# Side-chain changes in a minibinder against a mycolicibacterial DUF222 protein

An isoleucine stands in the middle of a largely helical site on the DUF222 domain-containing protein from *Mycolicibacterium*, with arginines and acidic residues around it. The starting design, a 92-residue minibinder, meets this surface with its third and fourth helices. All structures and effects on binding described here are computed, and none has been tested experimentally.

Target sequence: MDAVMRRADGPSEAATSNEQTEMDVLEVLIKACDDAAIPSTAEERSAAYRKGYAAALRYARICVLDQMASAAMDFADGRHRARTLAALRTIAQRLSEELRTDLEDDVAAGYRDGIRVALDLTEEQERAVQRELSCATLTG

Starting binder sequence: NKEKESYIEKVREIFEEAMEEGDFDEEIRELLVEVFEEFAERLEKAENKNSRFYLFFEFMDVLFDDFEEDLDEGEQEALYRLLVKIQKAIRQ

This is the structural model for those sequences.
């Protein structure tokens, strides 16, 4: 009963801040990729498939971390949403390039599935940032 | 096959440039060179593009399982950038 009374409408504190940085968005993406790398309890797959899947999510993590390292110069610019969108698009481009193989073994199947999962997560973040950028443009 | 040797030379150039930039401690660099030389030797023997990718997966696994926790933040950043560059060269 008391938990319902505290903050029934959820964490509106984030809405009052409104200033998510590129680092915050990329950290969310890393955590999402890490969670996705945990084996599904409902899925029965070979060890080879799981190796490919894990390799894909590791590569995705590396792509995100590379963009986070590049953000060190961004503070002076002040264009947070545009840089975040560019970083996400770079990550998505790198991941989509990995889908072009015609491999048919279990390692490749796992790799393609893991890349697709990471790409979907990246595109979800991209859409959220794009929506915020469009709103900021209209109001400002 | 000249195309195969061309991409291997590019991969080796990328690795050597990263080692010369001085971002890695000398002891770590020596271990990275050992791991890379084994990877490069196997890459030279790879029969097709798919084997190249699978060899790169093993290379990533060794680096992360054996090294990442021993690297400081600057070294980790250098490692991530190196791996993205090598992946791009192997994709070619």
């Amino acid at each position: 009963m008391d938990a319902v009374m505290r903050r029934a409408d959820g964490p509106s504190e984030a809405a009052t801040s409104n200033e998510q940085t590129e680092m915050d968005v990329l950290e969310v993406l890393i955590k999402a990729c890490d969670d996705a790398a945990i084996p599904s309890t409902a899925e029965e797959r070979s060890a080879a498939y799981r190796k490919g899947y894990a390799a894909a999510l590791r590569y995705a993590r590396i792509c995100v971390l590379d963009q986070m390292a590049s953000a060190a110069m961004d503070f002076a610019d002040g264009r947070h949403r545009a840089r975040t969108l560019a970083a996400l698009r770079t990550i998505a481009q790198r991941l989509s390039e990995e889908l072009r193989t015609d491999l048919e073994d279990d390692v490749a199947a796992g790799y393609r599935d893991g890349i697709r999962v990471a790409l979907d997560l990246t595109e979800e973040q991209e859409r959220a940032v794009q929506r915020e950028l469009s709103c900021a443009t209209l109001t400002g | 096959n000249k195309e195969k040797e061309s991409y291997i030379e590019k991969v080796r150039e990328i690795f050597e440039e990263a080692m010369e930039e001085g971002d890695f401690d000398e002891e770590i660099r020596e271990l990275l060179v050992e791991v890379f030389e084994e990877f490069a030797e196997r890459l030279e023997k790879a029969e097709n593009k798919n084997s190249r990718f699978y060899l790169f997966f093993e290379f990533m696994d060794v680096l992360f399982d054996d090294f990442e926790e021993d690297l400081d933040e600057g070294e980790q950043e250098a490692l991530y950038r190196l791996l993205v560059k090598i992946q791009k060269a192997i994709r070619q």

Each design is compared with the parent sequence, meaning the best design up to that point. Changes always refer to binder residues.

## 1. Phe57→Tyr/Leu83→Tyr

Our calculations indicate that Phe57→Tyr/Leu83→Tyr strongly disfavors complex formation. In the parent, Phe57 on helix 3 rests against target Ala55, Val107 and Tyr111, while Leu83 on helix 4 touches target Ile62, the central isoleucine. The variant cannot be placed reliably on the target. Both changes add bulk and a hydroxyl to nonpolar contacts, and either could be responsible.

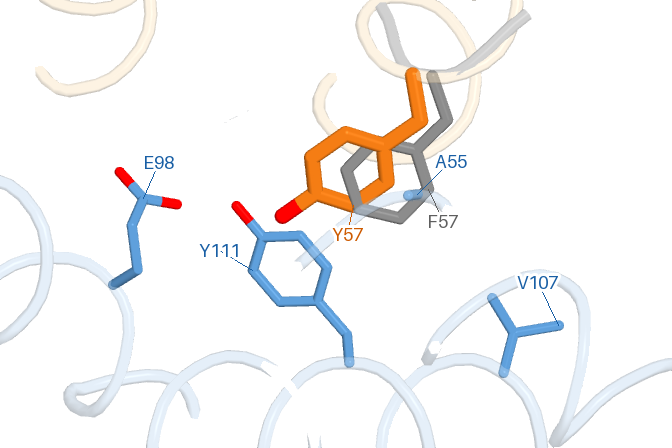
Phe57→Tyr, laid onto the parent's pose near target Ala55, Glu98, Val107 and Tyr111, with the old side chain gray, the new one orange and target residues blue. Only one of the repeated predictions is pictured each time, with dashes for its possible hydrogen bonds; the text counts only contacts that most of the models share.

## 2. Tyr80→Arg

With Tyr80→Arg, the binder is predicted to hold the target far more loosely. Tyr80, on helix 4, lies against target Leu65, and with arginine there the model finds no dependable binding arrangement. A flexible, charged chain is probably a poor substitute for a flat ring over leucine.

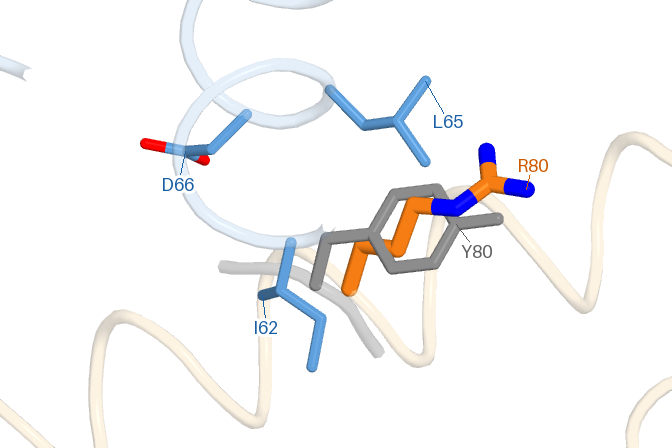
Tyr80→Arg beside target Ile62, Leu65 and Asp66.

## 3. Phe57→His/Tyr80→Lys

Consider Phe57→His/Tyr80→Lys: predicted affinity is greatly lowered. Histidine offers a smaller, more polar ring to the target's Ala55, Val107 and Tyr111 patch, and lysine puts a charge where tyrosine covers target Leu65. The resulting complex is too uncertain to interpret. Given design 2, the lysine alone might account for the loss.

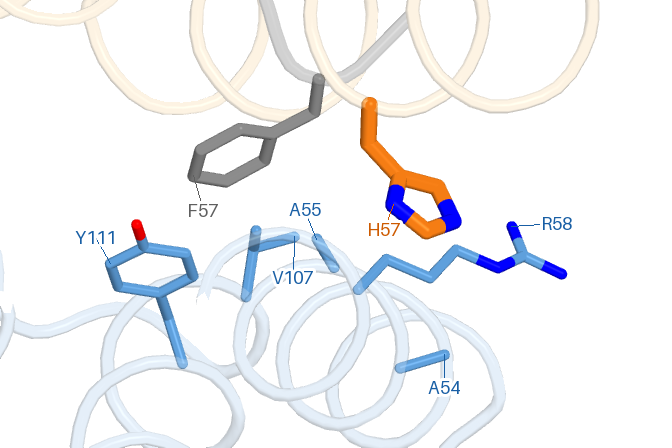
Phe57→His among target Ala54, Ala55, Arg58, Val107 and Tyr111.

## 4. Asn50→Asp/Phe64→Tyr

Relative to the parent sequence, Asn50→Asp/Phe64→Tyr gives a roughly equivalent binder in the model. Both positions are on helix 3. Asp50 keeps the contact with target Leu103 but brings a negative charge near target Asp105. Tyr64 retains phenylalanine's packing against target Arg58 and Ile62 and adds a hydrogen bond to target Arg61, while binder Met60 gains contact with Arg58. Repulsion may cancel these gains, or each effect may be small. The parent is retained.

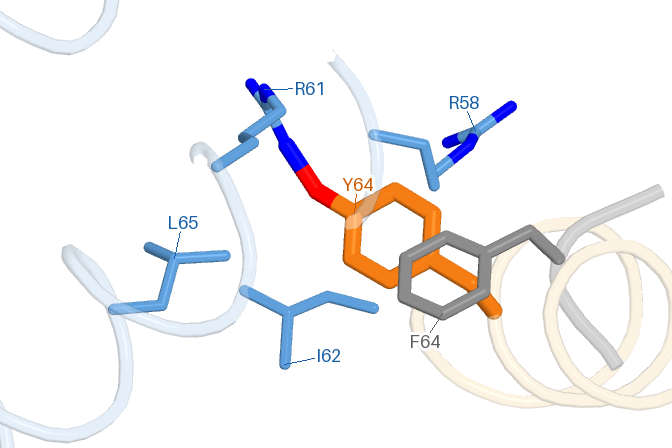
Phe64→Tyr with target Arg58, Arg61, Ile62 and Leu65.

## 5. Met60→Glu/Arg91→Lys

Calculations suggest that Met60→Glu/Arg91→Lys weighs heavily against complex formation. Met60, on helix 3, nestles against target Tyr59 and Ile62. Arg91, at the end of helix 4, forms a salt bridge with target Glu98 and a hydrogen bond to the backbone of Glu97. No trustworthy complex emerges for the variant. Burying glutamate against nonpolar side chains is likely costly, although lysine's lesser capacity for hydrogen bonding may also matter.

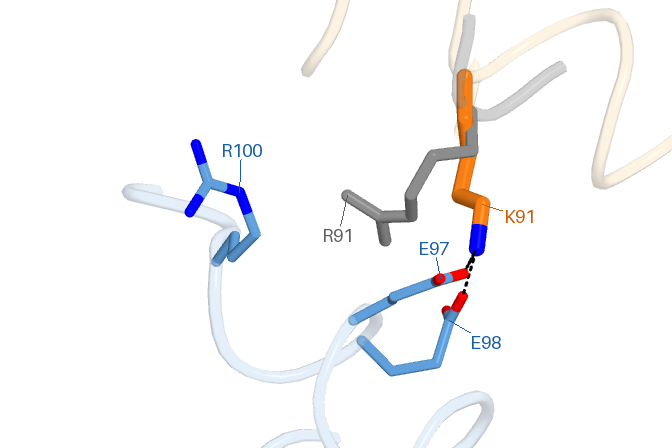
Arg91→Lys near target Glu97, Glu98 and Arg100.

## 6. Phe53→Val/Asp61→Thr

The binder carrying Phe53→Val/Asp61→Thr, both on helix 3, is expected to bind more loosely. Phe53 only grazes target Glu98, and the shorter valine makes no lasting contact. Asp61 forms a salt bridge with target Arg58, which neutral threonine merely brushes. The lost charge pair is the more obvious explanation, but the changes are not tested separately.

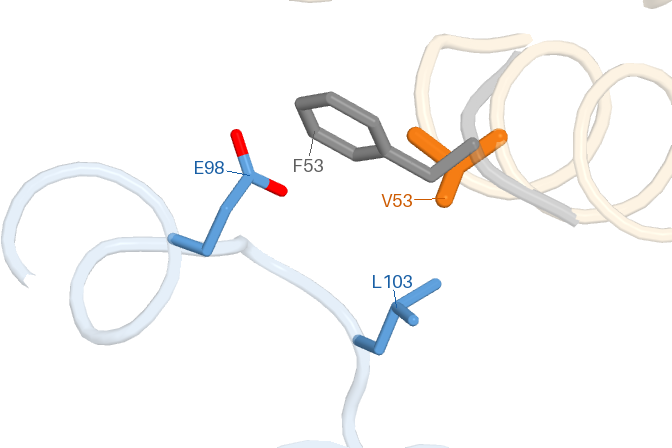
Phe53→Val near target Glu98 and Leu103.

## 7. Asp65→Gln/Arg91→Lys

For Asp65→Gln/Arg91→Lys, computed affinity falls steeply. Asp65, one turn along helix 3 from Asp61, also pairs with target Arg58, and glutamine removes that charge. Lysine again replaces the arginine that engages target Glu97 and Glu98. The binder's placement becomes uncertain, perhaps because electrostatic anchoring weakens on both helices at once.

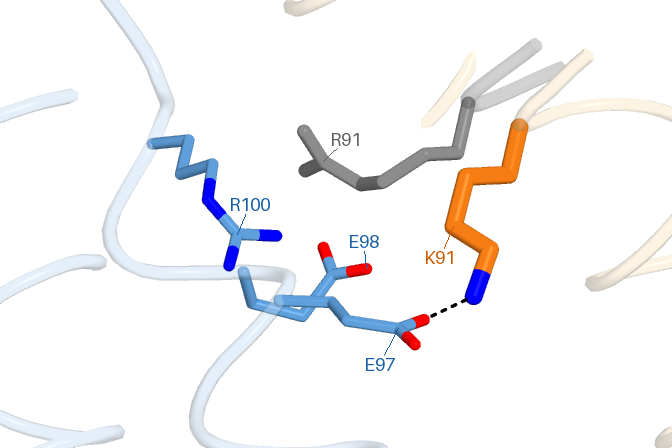
Arg91→Lys with target Glu97, Glu98 and Arg100.

## 8. Asp61→Phe/Arg81→Tyr

Asp61→Phe/Arg81→Tyr yields a much poorer predicted binder. In the parent, Asp61 pairs with target Arg58, and Arg81 on helix 4 makes a salt bridge to target Asp66 and a hydrogen bond to Ser70. The variant has no well-defined bound position. Aromatic rings cannot reproduce either charge pair and may also crowd the interface.

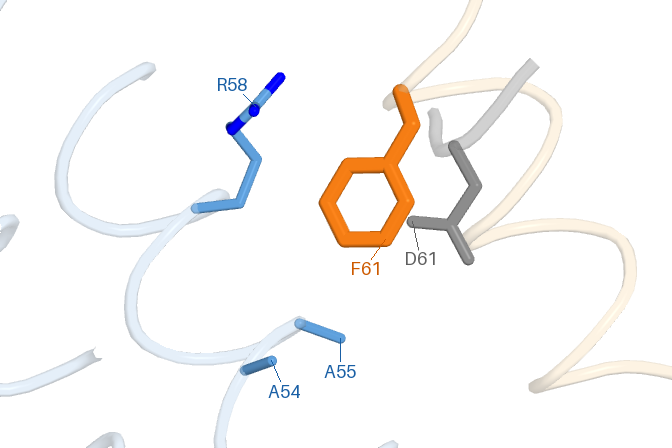
Asp61→Phe beside target Ala54, Ala55 and Arg58.

## 9. Tyr80→Ile

Our calculations show Tyr80→Ile to be highly unfavorable to complex formation. Isoleucine would seem a reasonable partner for target Leu65, yet the model again fails to settle on a complex. Charge therefore cannot explain every loss at this position. Arginine, lysine and isoleucine all lack tyrosine's broad ring and its hydroxyl, suggesting a need more specific than hydrophobicity.

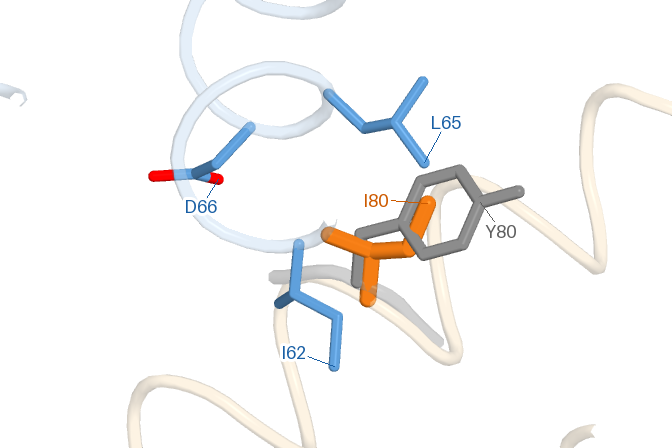
Tyr80→Ile beside target Ile62, Leu65 and Asp66.

## 10. Phe64→Glu/Leu83→Gly

With Phe64→Glu/Leu83→Gly, modeled binding is far looser. Phe64 and Leu83 approach target Ile62 from different helices, and Phe64 also lies along target Arg58. No credible docking remains after the changes. Glutamate might pair with the arginine, but neither new residue offers much nonpolar cover to Ile62, and glycine may also destabilize helix 4.

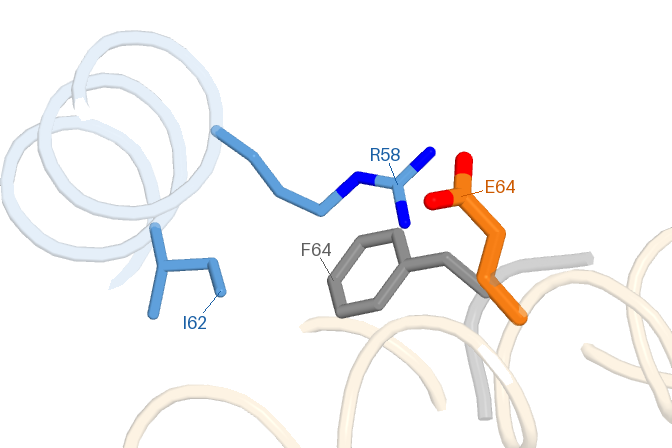
Phe64→Glu, superimposed on the parent's pose, with target Arg58 and Ile62.

## 11. Val84→Ile

Consider Val84→Ile, on helix 4: predicted affinity is raised. Valine contacts target Asp66 and Arg94. Isoleucine, longer by one carbon, keeps both and reaches target Ile62 and Cys63. Binder Tyr80 now touches Ile62 as well, although binder Lys88 comes near the like-charged target Arg94. The added carbon plausibly fills space that valine leaves open. This design becomes the parent sequence.

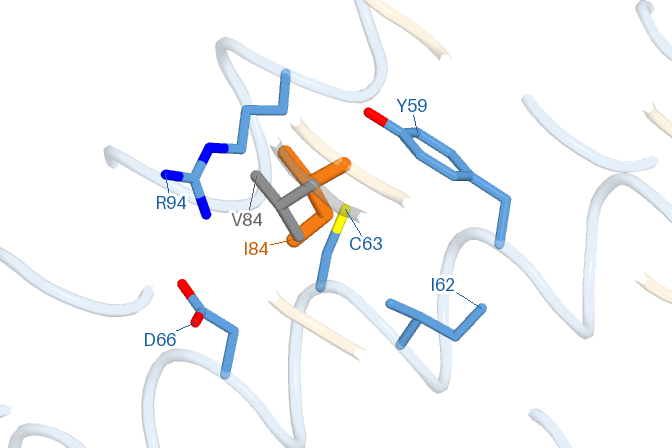
Val84→Ile among target Tyr59, Ile62, Cys63, Asp66 and Arg94.

## 12. Arg52→Gln/Phe64→Leu

Relative to the new parent, Arg52→Gln/Phe64→Leu makes a better binder in the model. Position 52, on helix 3, has no persistent target contact with either side chain. Leu64 meets target Arg58 and Ile62 just as phenylalanine does, so the contacts do not explain the gain. Leucine may fit more easily, or glutamine may act through the binder's overall charge. Both changes are carried forward with Ile84.

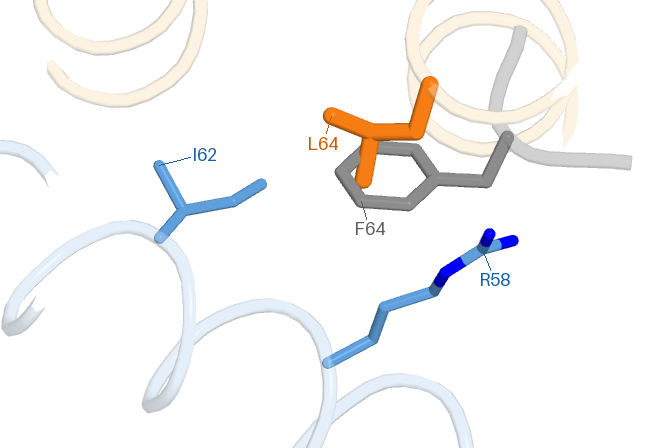
Phe64→Leu against target Arg58 and Ile62.

## 13. Arg81→Gln/Gln87→Ala

Calculations indicate that Arg81→Gln/Gln87→Ala, both on helix 4, is about neutral toward complex formation. Gln81 trades arginine's salt bridge with target Asp66 for a hydrogen bond and loses the bond to Ser70. Ala87 still touches target Tyr59 but gives up glutamine's hydrogen bonds to target Glu98 and Tyr111. These polar contacts may contribute little, since water competes for the same groups. The loss in design 8 thus probably involves more than Arg81's charge. The parent is unchanged.

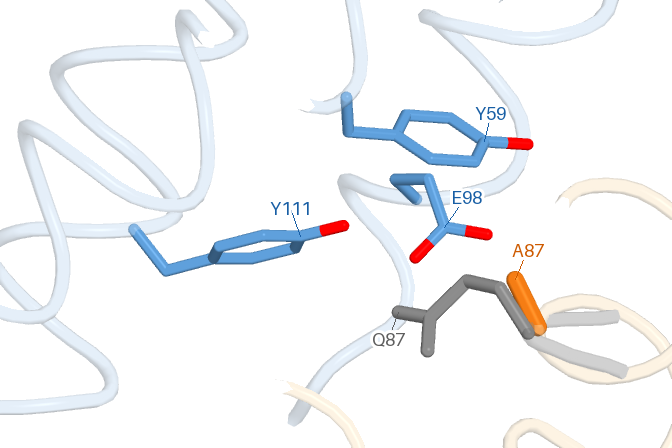
Gln87→Ala with target Tyr59, Glu98 and Tyr111.

## 14. Lys49→Glu/Arg91→Lys

The Lys49→Glu/Arg91→Lys binder is predicted to bind less tightly. Position 49, on helix 3, touches target Leu103 before and after. Arg91 in this parent bridges to target Glu97 and Glu98, despite the nearby target Arg100, whereas lysine only rests against Glu98 and Thr101. The salt bridge from binder Arg81 to target Asp66 also disappears. Every design with Lys91 fares worse, which points toward arginine, though each carries a second change.

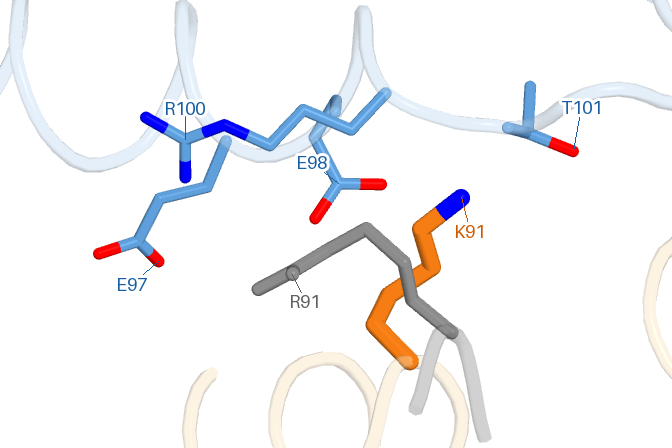
Arg91→Lys with target Glu97, Glu98, Arg100 and Thr101.

## 15. Ile84→Ala

With Ile84→Ala, computed affinity is sharply lowered. In the current parent, Ile84 sits among target Tyr59, Ile62, Cys63, Asp66 and Arg94, while alanine only skims Tyr59 and Arg94. Together with design 11, this isolated change suggests a pocket that rewards filling, with isoleucine preferred to both smaller side chains.

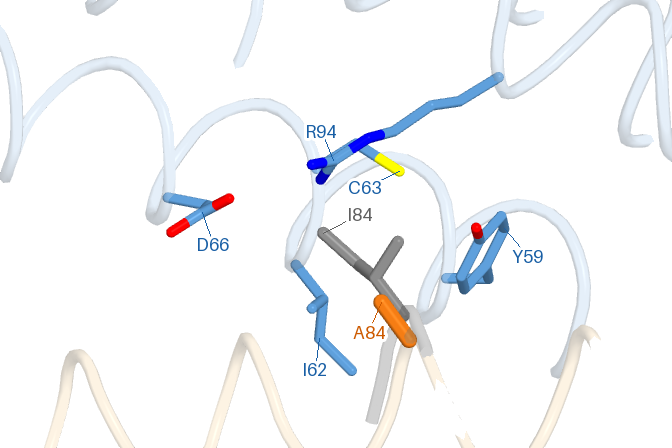
Ile84→Ala among target Tyr59, Ile62, Cys63, Asp66 and Arg94.

## 16. Phe53→Asn/Leu64→Asp

Phe53→Asn/Leu64→Asp is expected to make a far poorer binder. Phe53 here lies on the target's loop residues Thr101 and Leu103, and asparagine keeps only Leu103. Asp64 gains a salt bridge to target Arg58 but leaves Ile62. Binder Met60 loses contact with Arg58 and Ile62, and binder Arg81 loses its bridge to target Asp66. The new charge pair apparently cannot repay the lost packing, although the share due to each change is unknown.

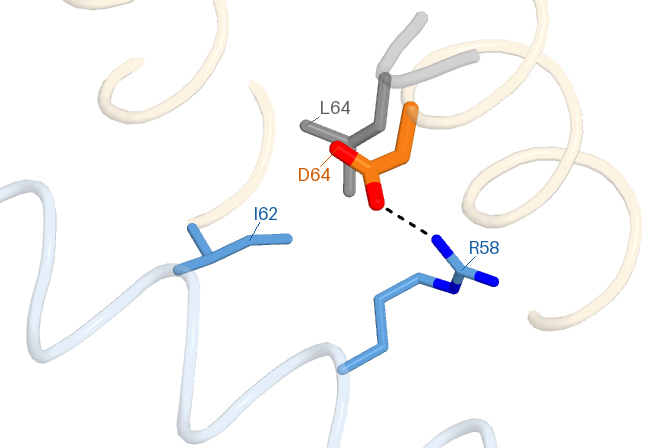
Leu64→Asp with target Arg58 and Ile62.

## 17. Phe57→Met

Our calculations indicate that Phe57→Met disfavors complex formation. Methionine keeps the contacts with target Ala55, Val107 and Tyr111 and adds Gly52, while binder Phe53 slips away from target Thr101. A rigid, nonpolar ring probably fills this patch better than a flexible chain, a reading also consistent with the designs containing the more polar tyrosine and histidine.

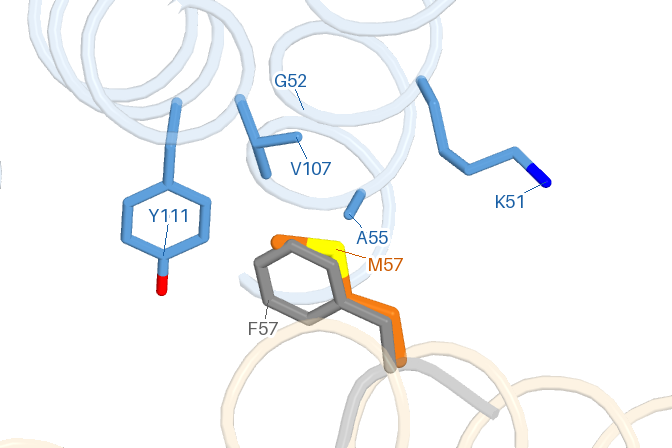
Phe57→Met among target Lys51, Gly52, Ala55, Val107 and Tyr111.

## The resulting binder and the preferences of the site

Design 12 is the best overall, carrying Arg52→Gln/Phe64→Leu/Val84→Ile. It is predicted to bind far better than the starting design, and its interface is modeled with confidence.

Final binder sequence: NKEKESYIEKVREIFEEAMEEGDFDEEIRELLVEVFEEFAERLEKAENKNSQFYLFFEFMDVLLDDFEEDLDEGEQEALYRLLIKIQKAIRQ

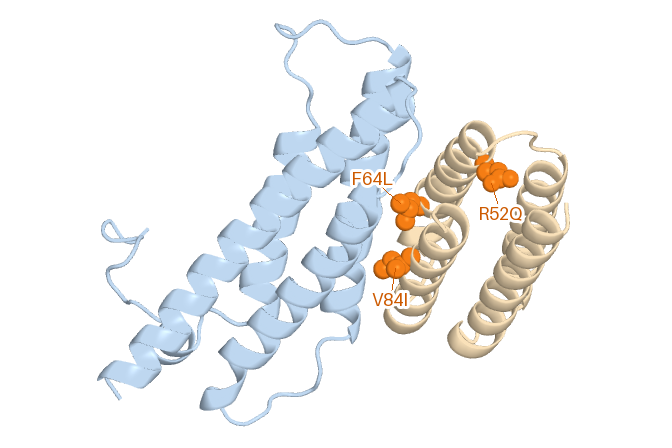
The whole final complex, with the target pale blue, the binder pale orange and the side chains that differ from the start shown as orange spheres.

The predictions favor close nonpolar packing around target Ile62, supplied by binder Met60, Leu64, Tyr80, Leu83 and Ile84. Single changes give the firmest guidance: isoleucine at 84, tyrosine at 80 over target Leu65, and phenylalanine at 57 against target Ala55, Val107 and Tyr111. Paired changes suggest leucine or an aromatic residue at 64 and retention of Phe53 beside the target's loop.

Around this core, the models tentatively favor binder Asp61 and Asp65 facing target Arg58, and Arg91 facing target Glu97 and Glu98. Binder positions 81 and 87 appear more forgiving. The predictions argue against acidic residues at 60 or 64, even where a salt bridge can form, against shrinking 83 or 84, and against giving up the aromatic rings at 57 and 80.